Interviewer: How does an antibody grip a stretch of beta strands where aromatic and aliphatic side chains lie among lysines and asparagines? That is the problem posed by this site on Veg protein, from the Terrabacteria group.

The target is: MNLDIIKEKISSSIGKNVKITVYGLRNKINFYEGTIYKTYPNIFTILINNEEKSFAYRDIATKDIKITYF

The starting antibody Fv is: VH: EVQLVESGPALVKPTQTLTLTCSFSGFSLDTSDVGISWIRQPPGKALEWLALILDDDDIKYITYSSSLKTRLTISKDTSKSQVVLTMTNMDPVDTATYYCARLRIYYSEGALAFDLWGRGTLVTVSS VL: QPVLTQPPSASGTPGQRVTISCSGSSSNIGSNAVSWYQQVPGTAPKLLIYGNNKRASGVPDRFSGSKSATSASLAISGLQSEDEADYYCAAQDDSSSQLVVFGGGTKLTVL

A model of the two together, with the target as the first chain:
């Protein structure tokens, strides 16, 4: 998976609404909905009820998380 | 009409492999917010979750009940709008009504729930 | 013992308010959203409540859900004869590695 393409997509999507699914170990699934807020070299954040939650670009590349724009 | 329909044998002998099919219609699994699960209910007893498949265009995620995972396989037949469950080495204690159900993810609530159920199919395991 | 504990039965008369409890732990109800299902005898379960307190489509507003700490409650106000059914709570359980665990069920009788 090309991290530069993923980073470019996220950077161009600041302010857009997203749903994020995190496929966890031990049958745990976590779900988040918010807006893309800030980008950093290895992570980005979304705002969920005025709180920041961080995610790694690598996790999109490995398909450990799924991001859906809406 | 949006629905799920289970099909499979009503009677299975001990040690045999059970194969159940869930036919779904009126919705698609290619969105990120729905999946198909199997849930069983022994006569007069509580519901027990067995397996989940989330299989959209991008991500395939499959998970099984920890106590049964060596006996279960779930798959999607995209050509037929069907999800198939197999369960090996059936035993009389596996006698139950087997339901397929749609799992829906409610992202803003951080929640999941089964918002659509088939009518169920009774599988009796007896010699 | 079921991971989520419900009273095995409950009863009420038409027009009354009935509550059904669901007791869990920090690894399930304490950390994860609760859903509730109604099962009329001989039929499949039907979703009533998701996300602790949100009603599913088509569910009358006399059904309500709540959660406090590691316990959840389903309330049915204005009880009607058609509410006679089994009721199940459910949640994700982090400690048993189960995507969903169900309570043992509560049989509601309408007198």
């Amino acid at each position: 998976m090309n991290l530069d393409i993923i980073k470019e997509k996220i950077s161009s999507s600041i302010g857009k609404n997203v749903k994020i699914t995190v496929y966890g170990l031990r049958n745990k699934i976590n779900f988040y909905e918010g807006t893309i807020y800030k980008t950093y070299p290895n992570i980005f954040t979304i705002l969920i009820n005025n709180e920041e939650k961080s995610f790694a670009y690598r996790d999109i590349a490995t398909k450990d998380i799924k991001i859906t724009y809406f | 009409e949006v629905q799920l329909v289970e099909s499979g044998p009503a009677l299975v002998k001990p040690t045999q492999t059970l194969t159940l099919t869930c036919s779904f219609s009126g919705f698609s699994l290619d969105t990120s917010d729905v999946g198909i699960s199997w849930i069983r209910q022994p006569p007069g007893k509580a519901l027990e979750w067995l397996a989940l498949i989330l299989d959209d265009d991008d991500i395939k995620y499959i998970t099984y009940s920890s106590s049964l995972k060596t006996r279960l396989t779930i798959s999607k037949d995209t050509s037929k709008s069907q999800v198939v469950l197999t369960m090996t080495n059936m035993d009389p204690v596996d006698t139950a009504t087997y339901y397929c159900a749609r799992l829906r993810i409610y992202y803003s609530e951080g929640a999941l729930a089964f918002d659509l159920w088939g009518r169920g199919t009774l599988v009796t395991v007896s010699s | 013992q079921p991971v989520l504990t419900q009273p095995p039965s409950a009863s009420g008369t038409p027009g009354q308010r009935v509550t059904i409890s669901c007791s869990g732990s920090s690894s399930n109800i304490g950390s994860n959203a609760v859903s509730w299902y109604q099962q009329v005898p001989g039929t499949a379960p039907k979703l009533l409540i998701y996300g602790n307190n949100k009603r599913a489509s088509g569910v009358p507003d006399r059904f309500s859900g709540s959660k406090s700490a590691t316990s959840a409650s389903l309330a049915i106000s204005g009880l009607q004869s058609e509410d006679e059914a089994d009721y199940y709570c459910a949640a994700q359980d982090d400690s048993s590695s189960q995507l969903v665990v169900f309570g043992g069920g509560t049989k509601l009788t309408v007198l």

Designer: All structures and binding effects here are computed predictions, not measurements. Numbering is sequential along each chain. Antibody residues carry VH or VL, and the rest are the target's. Each mutant is compared with the template, the best design so far.

Interviewer: What about VH Leu54 to Arg with VL Asp94 to Glu?

Designer: The leucine grazes Tyr23 and Ile29, and the aspartate forms a salt bridge with Lys28. Predicted affinity is lower. No reliable pose emerges, so there are no contacts to explain why.

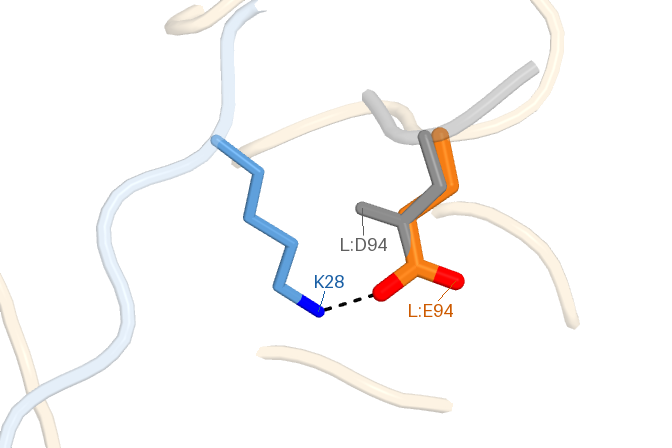
VL Asp94 to Glu near Lys28, with the old side chain gray, the new one orange and target residues blue. The close-ups each come from a single predicted structure, whose polar contacts are dashed; the text counts only contacts that most of the models share.

Interviewer: And VH Tyr107 to Phe with VH Leu112 to Ile?

Designer: In CDR-H3, the tyrosine covers Lys19, Ile20, Thr21 and Phe31, hydrogen bonding to Thr21, while the leucine meets Phe31. Predicted binding is unchanged. Phenylalanine contacts Lys19, Phe31 and Glu33, and isoleucine keeps Phe31, suggesting the hydroxyl is dispensable.

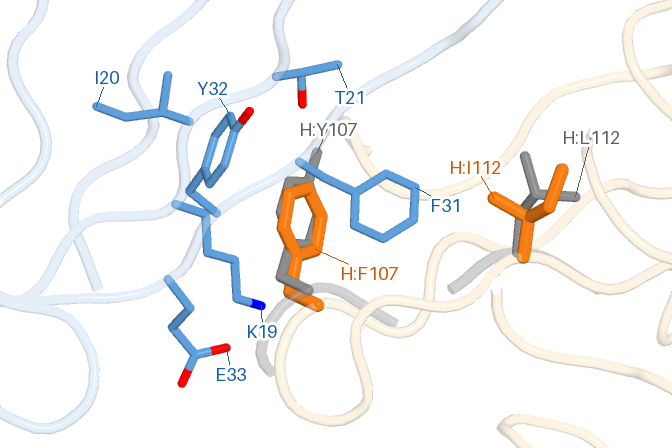
VH Tyr107 to Phe and VH Leu112 to Ile, with Lys19, Thr21 and Phe31.

Interviewer: Suppose VH Tyr107 to Phe comes with VH Leu54 to Tyr?

Designer: That CDR-H2 leucine only skims Tyr23 and Ile29. The calculation has no preference. The new tyrosine rests against Tyr23, perhaps offsetting the phenylalanine's loss of Ile20 and Thr21.

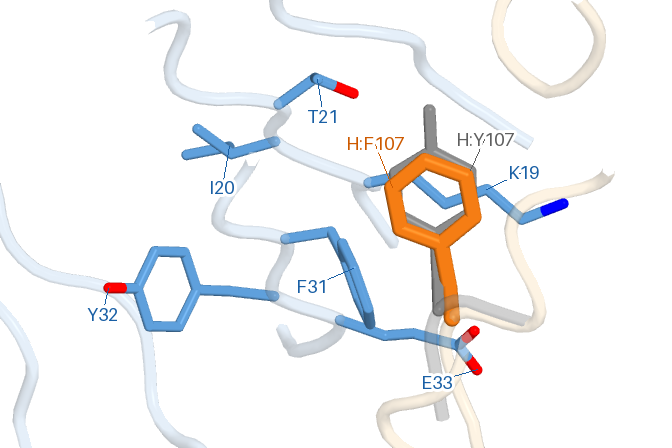
VH Tyr107 to Phe, with Lys19, Ile20, Thr21 and Phe31.

Interviewer: What of VH Ser32 to Asn with VH Tyr107 to Leu?

Designer: The CDR-H1 serine touches Lys66, and the tyrosine spans Thr21 and Phe31. Predicted affinity holds level. Asparagine hardly reaches Lys66, while leucine contacts Thr21 and hydrogen bonds through its backbone to Lys19. VH Asp33 takes over the Lys66 salt bridge from VH Asp56, so rearrangement may compensate.

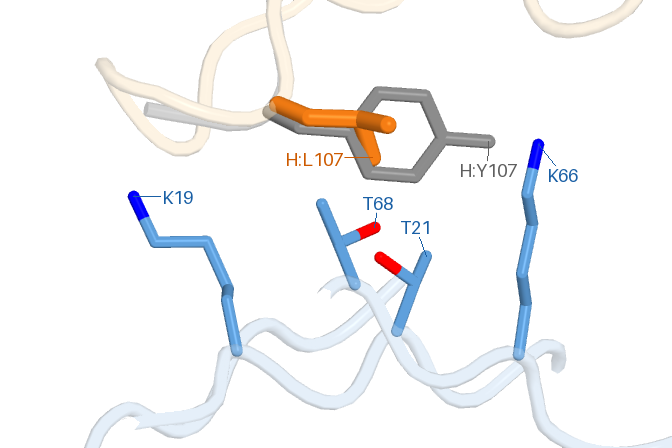
VH Tyr107 to Leu near Lys19 and Thr21, with the old binder laid onto the new pose.

Interviewer: And VH Asp58 to Arg with VL Ser95 to Ala?

Designer: The CDR-H2 aspartate contacts Lys63 and Lys66, and the serine has no steady partner. The pair is expected neither to help nor to hurt. Arginine hydrogen bonds to Thr68 and the Ile67 backbone, which may balance repulsion from Lys66.

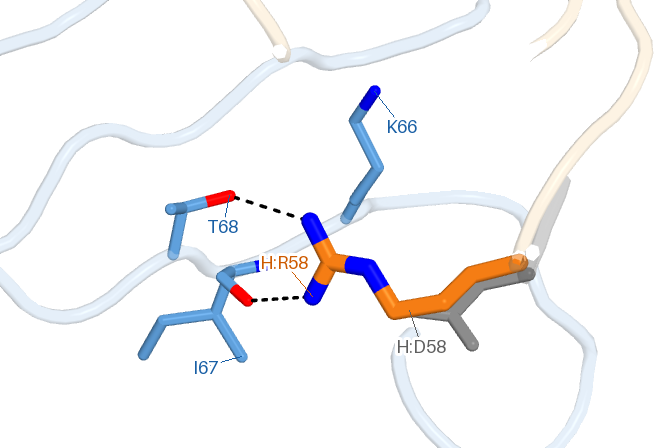
VH Asp58 to Arg, with Lys66, Ile67 and Thr68.

Interviewer: How about VH Ser108 to Lys with VL Gln92 to Leu?

Designer: The serine brushes Glu33. The CDR-L3 glutamine lies against Lys28 and hydrogen bonds to the Ile29 backbone. This mutant is disfavored by the calculation and has no dependable pose. Leucine's side chain cannot make that bond, though either replacement could be responsible.

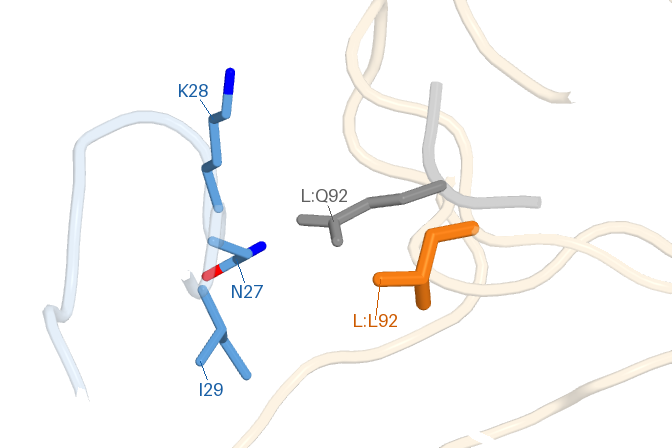
VL Gln92 to Leu, with Asn27, Lys28 and Ile29.

Interviewer: What does VH Tyr107 to Phe do alongside VL Leu99 to Ile?

Designer: The tyrosine bonds to Thr21, and the CDR-L3 leucine touches Ile29. Predicted binding is unchanged. Two backbone hydrogen bonds to Asn27 disappear elsewhere, but the ring keeps Lys19 and Phe31 and isoleucine keeps Ile29, which apparently suffices.

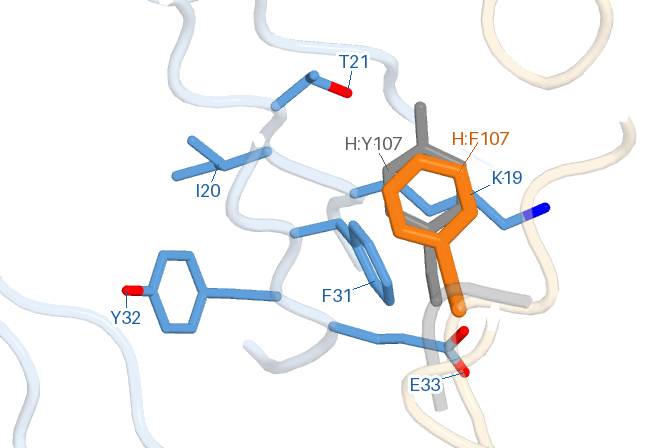
VH Tyr107 to Phe, with Lys19, Thr21 and Phe31.

Interviewer: And VH Ser108 to Pro with VH Gly110 to His?

Designer: These CDR-H3 residues lightly touch Glu33 and Phe31, respectively. The replacements are expected to hurt. The pose is uncertain, but adding proline and removing glycine could restrict the loop's shape.

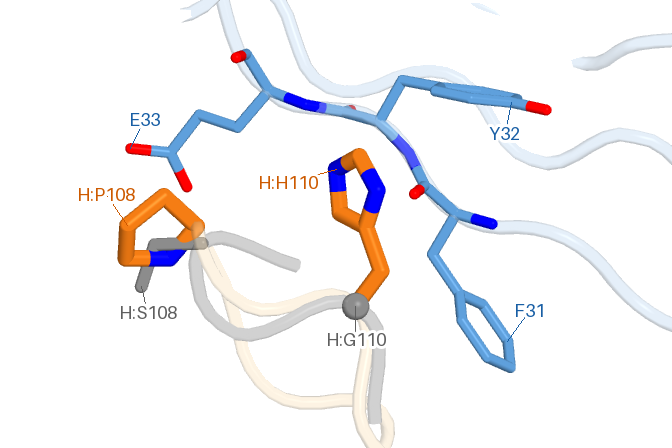
VH Ser108 to Pro and VH Gly110 to His, laid onto the template's pose near Phe31, Tyr32 and Glu33.

Interviewer: What about VL Asn32 to Ser with VL Ser97 to Asp?

Designer: The CDR-L1 asparagine hydrogen bonds to Lys28, and the CDR-L3 serine to Arg26 and Asn27. Predicted binding is improved, and this mutant becomes the template. Aspartate bonds to Asn27, while the new serine scarcely reaches Lys28, which VL Ser31 now engages. Negative charge may suit this basic loop, but neither replacement is tested alone.

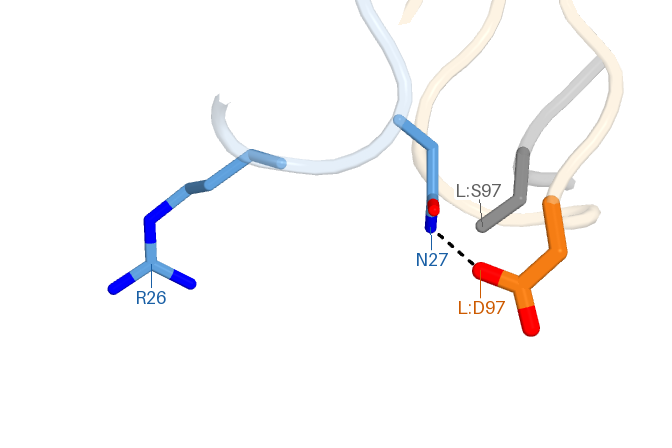
VL Ser97 to Asp, with Arg26 and Asn27.

Interviewer: And VH Gly110 to Met with VL Asp94 to Arg?

Designer: The glycine grazes Phe31, and the aspartate leans on Lys28. Predicted affinity stays about the same. Methionine reaches Lys19, Phe31 and Glu33, and arginine hydrogen bonds to Asn30, but lost Lys28 contacts may cancel those gains.

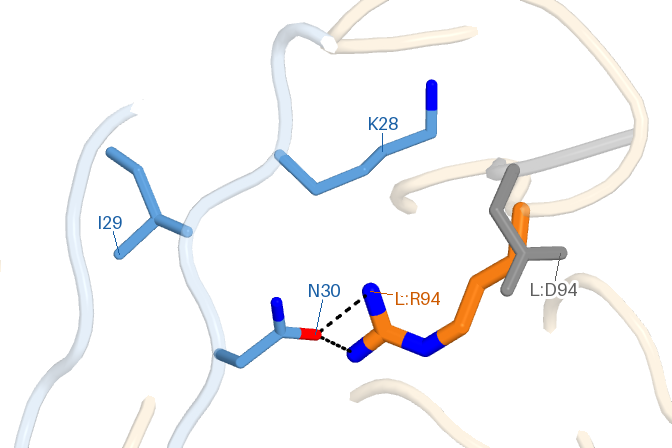
VL Asp94 to Arg near Lys28, Ile29 and Asn30, with the old binder laid onto the new pose.

Interviewer: How do VH Leu52 to Asp and VL Asp93 to Lys fare?

Designer: The originals make only glancing contact, with Ile29 and Asn27 respectively. Predicted affinity is far lower, with no trustworthy pose. Burying charge near Ile29 could be costly, or these residues may support their own loops.

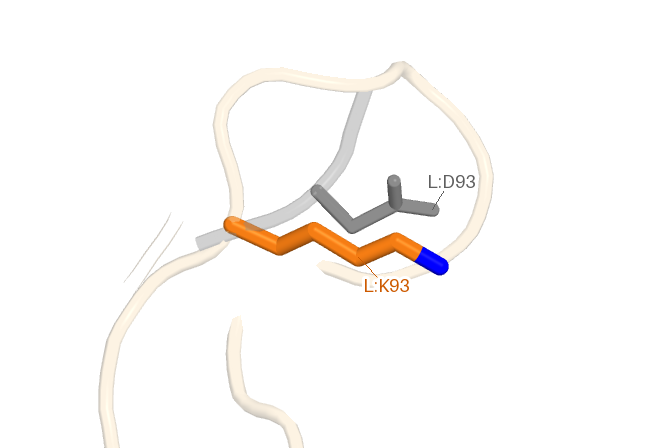
VL Asp93 to Lys, with no target residue close enough to draw.

Interviewer: What of VH Ser32 to Val with VL Gln92 to Arg?

Designer: In this template the serine has no steady contact, while the glutamine meets Lys28 and the Ile29 backbone. The calculation strongly favors the pair, which makes the new template. Valine nestles against Lys66 and Thr68, and arginine keeps the Ile29 hydrogen bond and adds one to Asn30. Either gain or both may outweigh the contacts lost by VL Ser31 and VL Leu99.

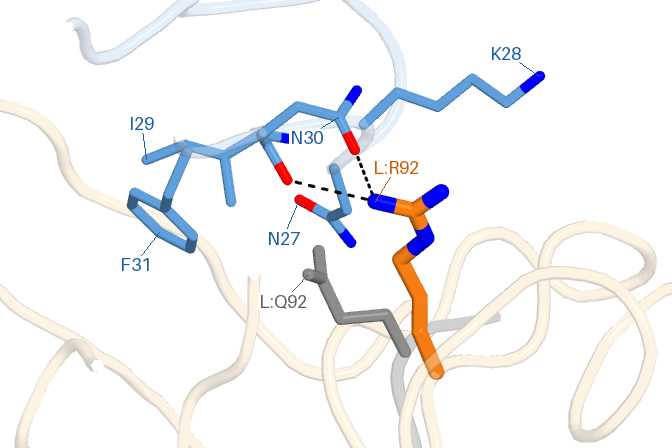
VL Gln92 to Arg, with Lys28, Ile29 and Asn30.

Interviewer: And VH Asp58 to Glu with VH Tyr107 to Phe?

Designer: The aspartate now forms salt bridges with Lys63 and Lys66, and the tyrosine's patch extends to Tyr32. Predicted binding is unchanged. Glutamate retains only Lys66 and phenylalanine covers the same patch, so an acid and a ring seem sufficient.

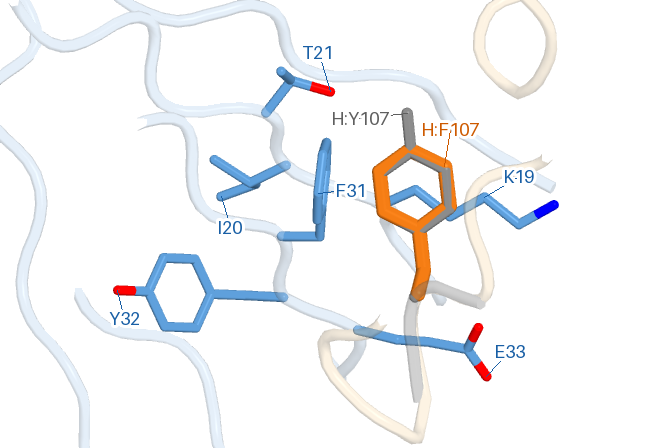
VH Tyr107 to Phe, with Lys19, Thr21, Phe31 and Tyr32.

Interviewer: What about VH Ile105 to Leu with VH Leu112 to His?

Designer: Both CDR-H3 residues press against Phe31. Predicted binding is reduced. Both replacements still touch it, while VH Ser108 loses Glu33 and VH Tyr61 gains a bond to Gly24, so contacts explain little. Altered branching or a polar histidine may suit the ring less well.

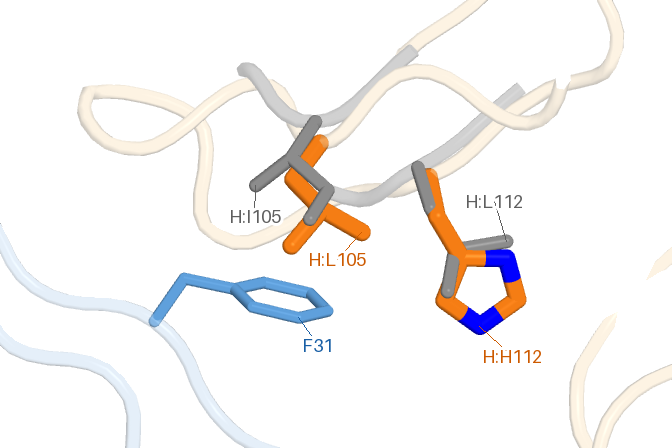
VH Ile105 to Leu and VH Leu112 to His, with Phe31.

Interviewer: And VH Ile59 to Leu with VH Leu112 to Ile?

Designer: The CDR-H2 isoleucine sits among Tyr23, Lys63 and Lys66, and the leucine on Phe31. This pair is disfavored. The Phe31 contact survives, but the new leucine keeps only Tyr23, and VH Asp58 loses its Lys63 bridge. VH Leu112 to Ile appears in an earlier neutral mutant, so suspicion falls on VH Leu59.

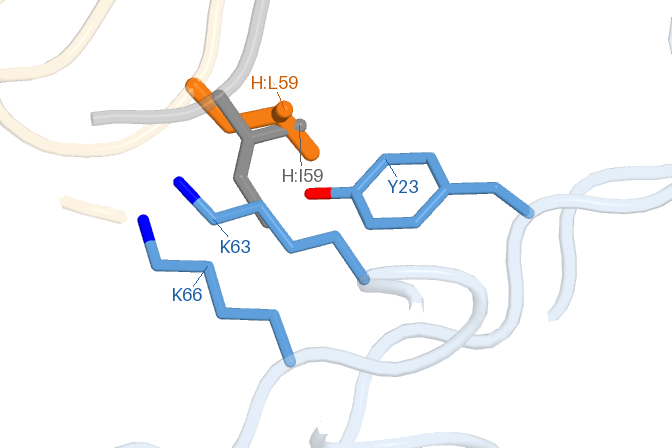
VH Ile59 to Leu, with Tyr23, Lys63 and Lys66.

Interviewer: How about VH Tyr61 to Ile with VH Ile105 to Met?

Designer: The CDR-H2 tyrosine lies across Tyr23 and Ile29, and the isoleucine against Phe31. Predicted binding is greatly reduced. No pose is convincing, though disturbing both hydrophobic patches together is a plausible cause.

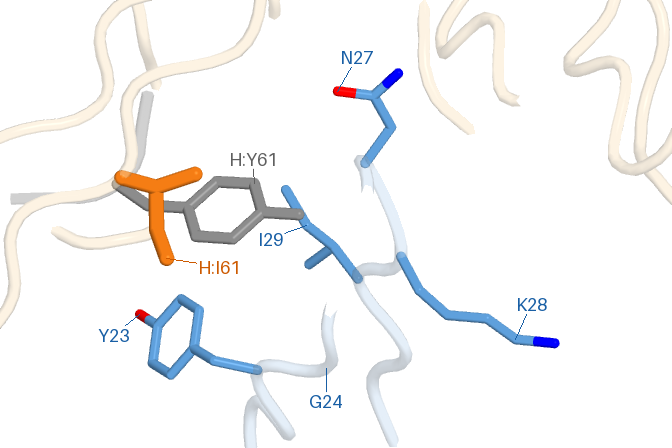
VH Tyr61 to Ile, with Tyr23, Gly24 and Ile29.

Interviewer: Which design comes out best?

Designer: The one with VH Ser32 to Val, VL Asn32 to Ser, VL Gln92 to Arg and VL Ser97 to Asp. Its predicted affinity is far higher than the start's, and its confidently modelled interface includes a salt bridge from VL Asp97 to Arg26.

Its sequence is: VH: EVQLVESGPALVKPTQTLTLTCSFSGFSLDTVDVGISWIRQPPGKALEWLALILDDDDIKYITYSSSLKTRLTISKDTSKSQVVLTMTNMDPVDTATYYCARLRIYYSEGALAFDLWGRGTLVTVSS VL: QPVLTQPPSASGTPGQRVTISCSGSSSNIGSSAVSWYQQVPGTAPKLLIYGNNKRASGVPDRFSGSKSATSASLAISGLQSEDEADYYCAARDDSSDQLVVFGGGTKLTVL

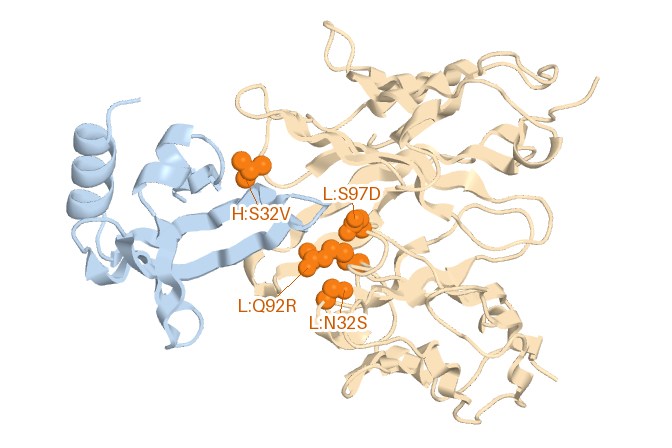
The final complex, with the target pale blue, the binder pale orange and the changed side chains as orange spheres.

Interviewer: So what does this target want from a binder?

Designer: The predictions favor keeping a hydrophobic center: VH Ile59 and VH Tyr61 on Tyr23, and VH Ile105 and VH Leu112 on Phe31. VH Tyr107 is more permissive, accepting phenylalanine or leucine. Around that center they favor acids at VH 56, VH 58 and VL 97 facing Lys63, Lys66 and Arg26, a small branched hydrophobe at VH 32, and a long hydrogen bond donor at VL 92.

They disfavor mutants that reshape the central packing, put charge at VH 52 or VH 54, or bring proline and histidine into CDR-H3 at VH 108 and VH 110. Every replacement comes with a partner, so these preferences at single positions remain inferences.